User: The target is the ricin B-type lectin domain of probable alpha-galactosidase A from Aspergillus terreus: RVDAVSTGIVFNTASGNCLTGDAAGVGFAPCTGGEKQIWQVRGSELRPLSLLGECLTADGTRLSLRPCAGDEAQMWSYHISGNLKSGHEGGCLTEGHGVASCGWELNSQVFGLPSGVRVSG

The starting minibinder is: NLQLMSMEEFKLFERLLPKAVEEMLRKAREEGKSDELIDNIKSFGEAAREIMEDENLSEDEKFQRLLSIIQEDPKFRSNHFRVRNMAIFIAQQ

Folding the sequences together gives this model.
Amino acid sequence: RVDAVSTGIVFNTASGNCLTGDAAGVGFAPCTGGEKQIWQVRGSELRPLSLLGECLTADGTRLSLRPCAGDEAQMWSYHISGNLKSGHEGGCLTEGHGVASCGWELNSQVFGLPSGVRVSG
Amino acid sequence: NLQLMSMEEFKLFERLLPKAVEEMLRKAREEGKSDELIDNIKSFGEAAREIMEDENLSEDEKFQRLLSIIQEDPKFRSNHFRVRNMAIFIAQQ
């Protein structure tokens, strides 16, 4: 069985900024359509096209890109409320703060993901 | 421009909008969210419903009008994605 792969941008719905990753790091920036802002959502993993083989990783309260290793810190679930929740300690992707306690009322934690990504209840 | 909604997502959204808004409001109330957030979800739902129910608009015009209101208001943008995700979740059942 092959996990579904959806490809596209990951962006904060309020700011309109795009998740951006390269060898220098990961963060949010204005959307340009460049490969640093194109992500493969592969099962629970988010992989940037700019660095094949690396996965968005919850590193405490910070975000990093690290080689994909099947780690809980590299697993993300996309929820009804728009949150991307980390498999590590249950924090949520947060623009301007890396990973923070989940609160879907917080617009900094509401994201748009590519079509076809599974939504968890 | 941001990819706010594909045409296929729009068709799903149009079909399931009332139920998705109702369920999103139930979720917000059950989780004890503020009256402000609940009112913002209602406001988005009402604006979207008015567009979907306008018999003077073609399907393309409804799509473009919906995109326009979402692009202009960050609160509508966030609640669009919440309601959209609820519609997707409902469709997965």

Where do they meet?

Advisor: Binder helix 4 lies across target F11, T13, Y78, I80 and V119, while helices 1 and 2 gather around target W104. Every structure and binding outcome here comes from computation, not measurement.

User: Binder E9 hydrogen-bonds to target S115, and R77 to the backbone of target T13 and A14. What does E9→N + R77→W do?

Advisor: This variant is predicted to be damaging. N9 only grazes S115, and W77 rests on target F11 and T13 without arginine's hydrogen bonds. Either polar loss could be responsible.

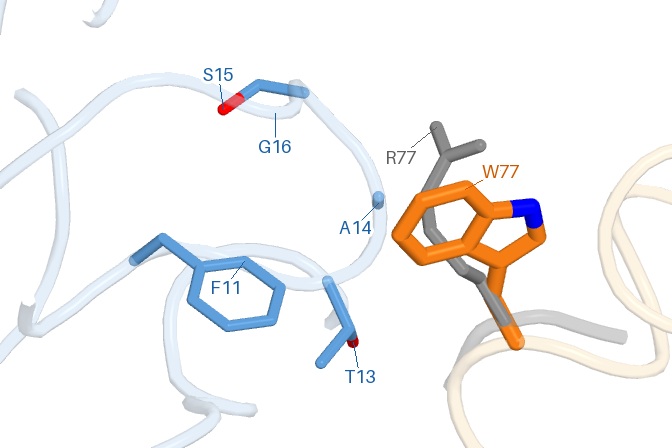
R77→W near target F11, T13 and A14, with the old side chain gray, the new one orange and target residues blue. These views use one predicted model apiece and draw its polar contacts as dashes; the text goes by what most predictions agree on, which may be fewer bonds.

User: And R77→N alone, at that same stretch of target backbone?

Advisor: It is predicted to be tolerated, with no gain, so the start remains the working design. Asparagine keeps the bond to the T13 backbone, which may matter more than arginine's charge.

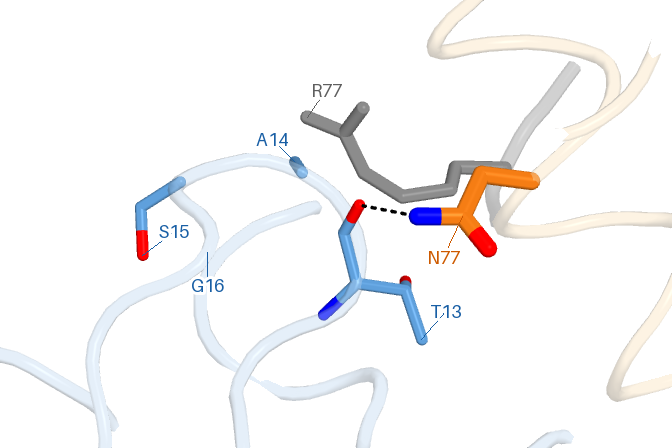
R77→N beside target T13 and A14.

User: M24 in helix 1 touches target I80 and W104, and Q92 in helix 4 bonds to the target V119 backbone. What about M24→D + Q92→D?

Advisor: Damaging, by prediction. D24 hardly reaches W104, and D92 has no lasting contact. A carboxylate probably suits the hydrophobic patch poorly, though the lost V119 bond may also count.

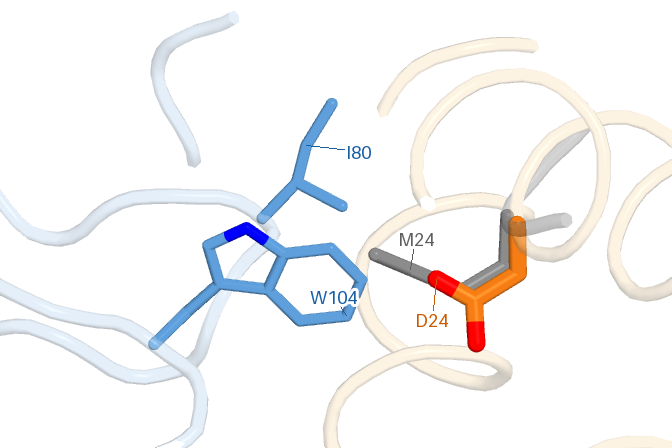
M24→D beside target I80 and W104.

User: Binder loop residue L4 only brushes target F11. How does L4→W fare?

Advisor: The substitution is predicted to be neutral and is not kept. W4 settles against F11 and forms a backbone hydrogen bond with target S115, but binder L2 loses F11 and E9 loses its S115 bond, suggesting an even trade.

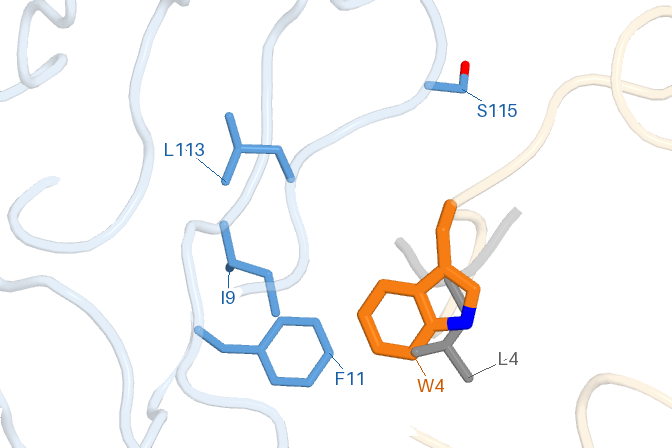
L4→W near target F11 and S115, with the old binder laid onto the new pose.

User: Binder loop residue K33 touches target W104 and forms a salt bridge with E105. Binder R82 touches target S81 and W104, bonding to the latter's backbone. What of K33→Y + R82→H?

Advisor: The prediction is that this is probably damaging. Y33 keeps W104 but has no salt bridge, and H82 bonds to the S81 backbone while leaving W104. Binder A28, E31 and L37 also lose contacts with that tryptophan, a plausible cost.

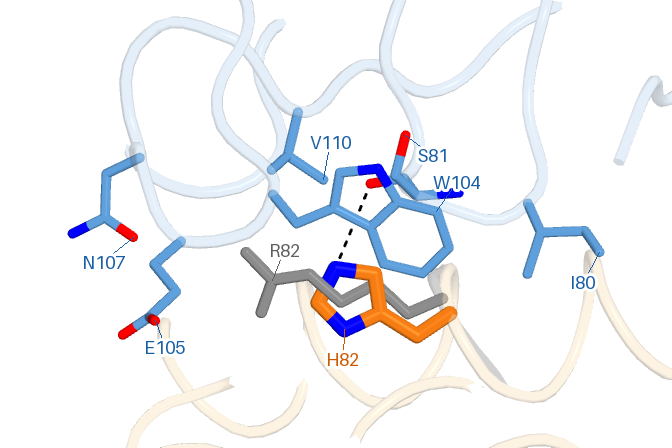
R82→H near target S81 and W104.

User: Suppose the pair is K33→Y + F81→S, where binder F81 lies against target F11, T13 and G112?

Advisor: That variant is predicted to be tolerated, though it is not adopted. Y33 again meets W104, while the new serine makes only glancing contact. The contacts do not explain why losing the ring costs so little.

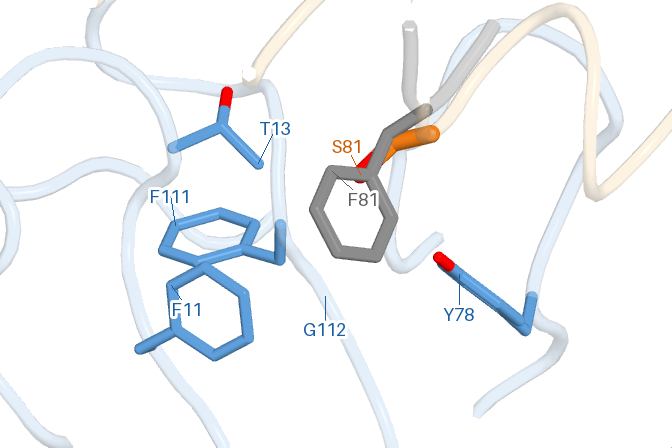
F81→S near target F11, T13 and G112.

User: In helix 4, I88 touches target V119, and F89 touches target I80, S120 and G121. What comes of I88→T + F89→Y?

Advisor: The pair is predicted to be slightly advantageous and enters the working design. T88 retains V119, and Y89 adds it to phenylalanine's contacts. Binder K27 and R84 gain bonds to the backbone of target G121 and L113, respectively. A closer fit to the target's C-terminal stretch may help, but neither substitution can take sole credit.

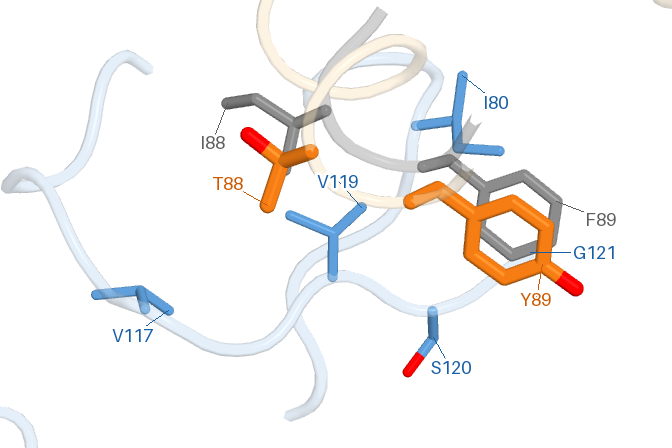
I88→T + F89→Y near target I80, V119, S120 and G121.

User: Binder L4 now rests on target F11, and Y89 spans that C-terminal patch. What about L4→Y + Y89→S?

Advisor: Here the predicted effect is damaging. Y4 still meets F11, but S89 reaches only target I80. Serine is probably too small to cover the patch, although its effect is not isolated.

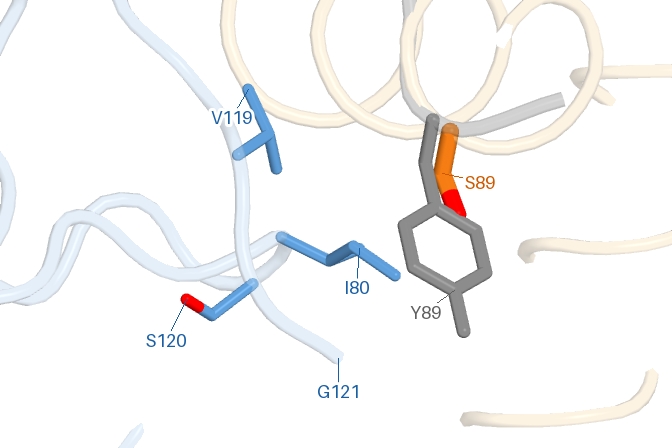
Y89→S near target I80, V119, S120 and G121.

User: L37 in helix 2 touches target W104 and E105. N85 in helix 4 sits against target Y78, I80 and V119, hydrogen-bonding to Y78 and the H79 backbone. How does L37→M + N85→L do?

Advisor: It is predicted to be damaging. Both new side chains keep the packing partners, but leucine cannot make the amide's hydrogen bonds. This site likely needs a polar group despite its hydrophobic surroundings.

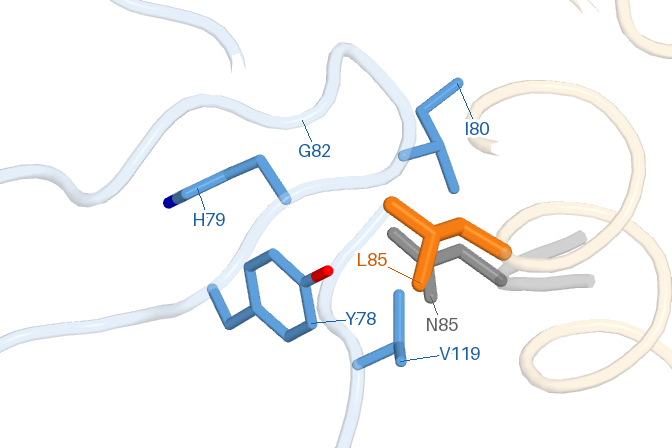
N85→L among target Y78, H79, I80 and V119.

User: Binder S78, in helix 4, hydrogen-bonds to target T13. What happens with S78→M?

Advisor: Predicted to be slightly advantageous, it joins the working design. Methionine lies against T13 and extends to target V110, so added nonpolar contact seems to outweigh the lost bond.

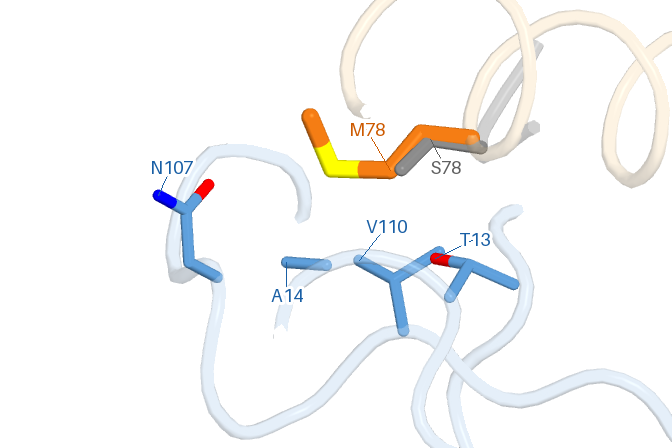
S78→M beside target T13 and V110.

User: Binder E31 now only skims target W104, while K33 rests on it. And E31→Y + K33→W?

Advisor: These are predicted to be tolerated, leaving the working design unchanged. Y31 reaches target S81, and W33 covers W104 and E105. Binder M24 and K27 lose W104, however, which may cancel the gain.

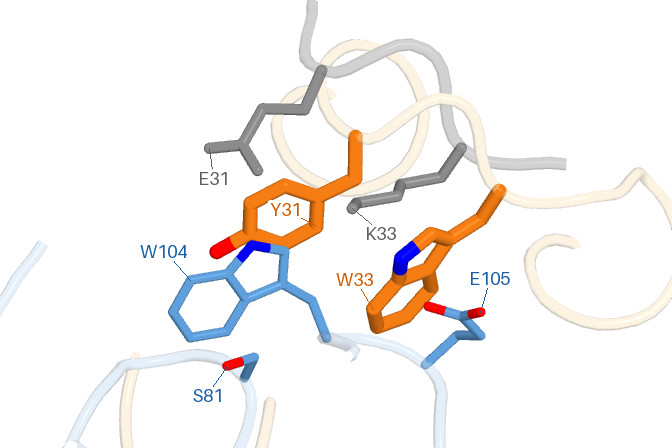
E31→Y + K33→W near target S81, W104 and E105.

User: Binder R82 bonds to the backbone of target S81 and W104, and T88 touches target V119. What does R82→W + T88→F give?

Advisor: A variant predicted to be damaging. F88 keeps V119, and W82 keeps the S81 bond but touches W104 without bonding to it. Binder R77 also loses its hold on target T13 and A14, so the added bulk may unseat helix 4.

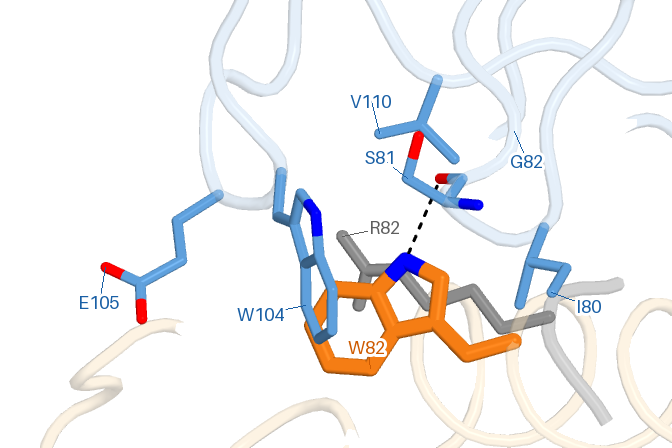
R82→W near target S81 and W104.

User: In helix 1, E9 now touches target S115 without a hydrogen bond, and F13 has no stable target contact. What about E9→D + F13→L?

Advisor: The combination is predicted to be advantageous and is carried forward. D9 hydrogen-bonds to S115, as does binder S6. The shorter acid may place its carboxylate better, though L13, still away from the target, could contribute through the binder's own packing.

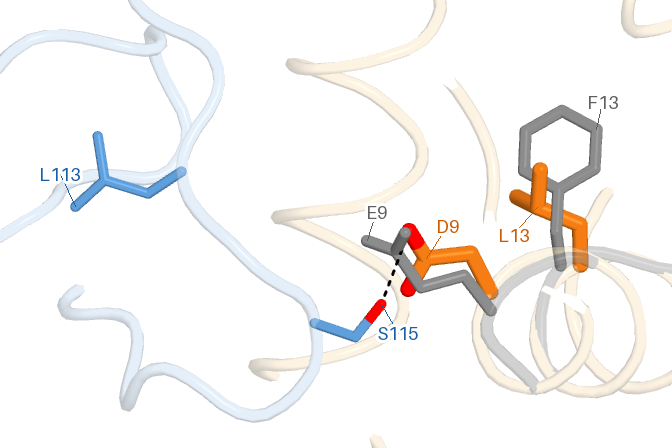
E9→D + F13→L, with target L113 and S115.

User: Neither binder N1, at the terminus, nor E50, in helix 2, holds on to the target. Does N1→S + E50→P matter?

Advisor: The change is predicted to be neutral and is not retained. Both positions stay off the interface, which probably explains it.

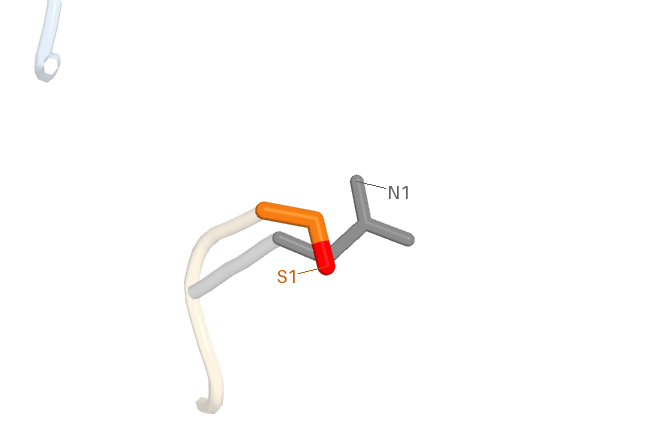
N1→S, with no target residue close enough to draw.

User: Binder M24 touches target I80 and W104, while F76 in helix 4 has no consistent target partner. How about M24→L + F76→H?

Advisor: Tolerated is the prediction, and the working design stands. L24 keeps W104 but not I80, and H76 gains no partner. A nonpolar side chain against W104 may be enough here.

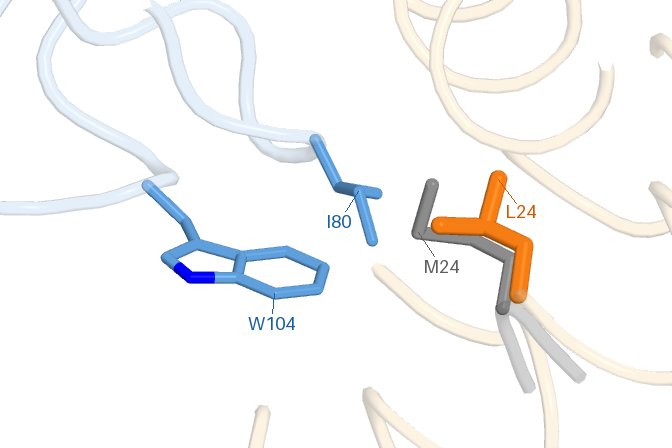
M24→L beside target I80 and W104.

User: Binder R77 touches target F11 and bonds to the T13 backbone, while N85 retains its bonds to target Y78 and H79. What follows from R77→N + N85→V?

Advisor: This is predicted to be severely damaging. N77 keeps only the T13 bond, V85 packs in place without hydrogen bonds, and binder S6 and D9 lose their bonds to target S115. Since R77→N alone is tolerated in the starting design, position 85 is the likelier cause, consistent with the leucine variant.

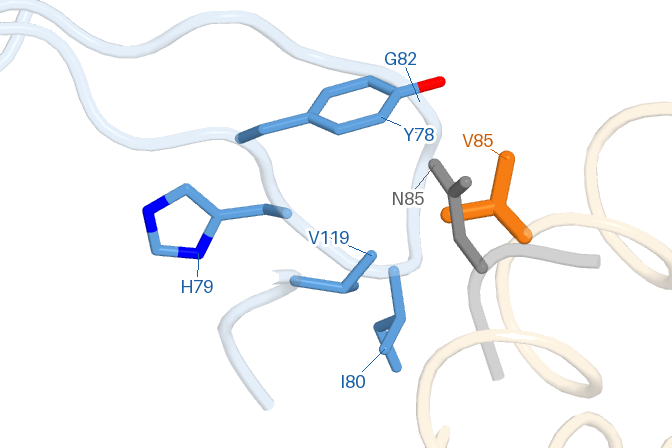
N85→V among target Y78, H79, I80 and V119.

User: Which design is best overall?

Advisor: The one carrying E9→D + F13→L + S78→M + I88→T + F89→Y. Its interface is confidently modelled and predicted to be far better than the starting one.

Its sequence is: NLQLMSMEDFKLLERLLPKAVEEMLRKAREEGKSDELIDNIKSFGEAAREIMEDENLSEDEKFQRLLSIIQEDPKFRMNHFRVRNMATYIAQQ

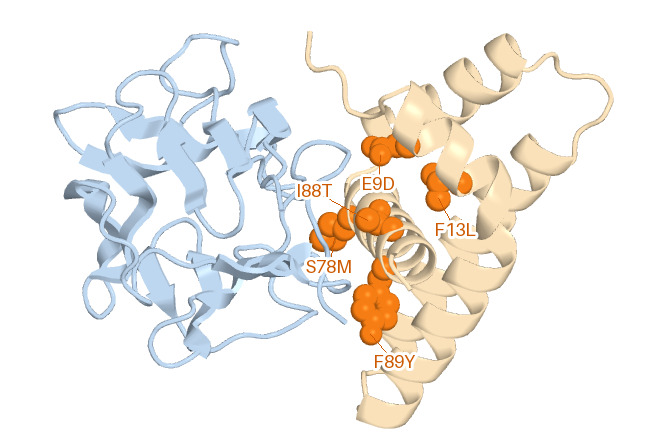
The whole complex, with the target pale blue, the binder pale orange and side chains that differ from the start as orange spheres.

User: What does this target want from a binder?

Advisor: The predictions favor a helix 4 that hydrogen-bonds to exposed target backbone. The clearest case is asparagine at binder 85, serving target H79 and the Y78 side chain. Arginine at 82 suits target S81 and W104, and a donor at 77 suits target T13. For packing, they favor methionine at binder 78, an aromatic ring at 89 with threonine at 88, and a nonpolar residue at 24 against target W104. Aspartate at binder 9, alongside leucine at 13, suits target S115.

They disfavor variants that trade the hydrogen bonds at binder 77, 82 or 85 for hydrophobic contact, shrink 89 to serine, or put aspartates at 24 and 92, although each lesson rests on paired substitutions. Extra aromatic bulk at binder 4, 31 or 33 brings no predicted gain.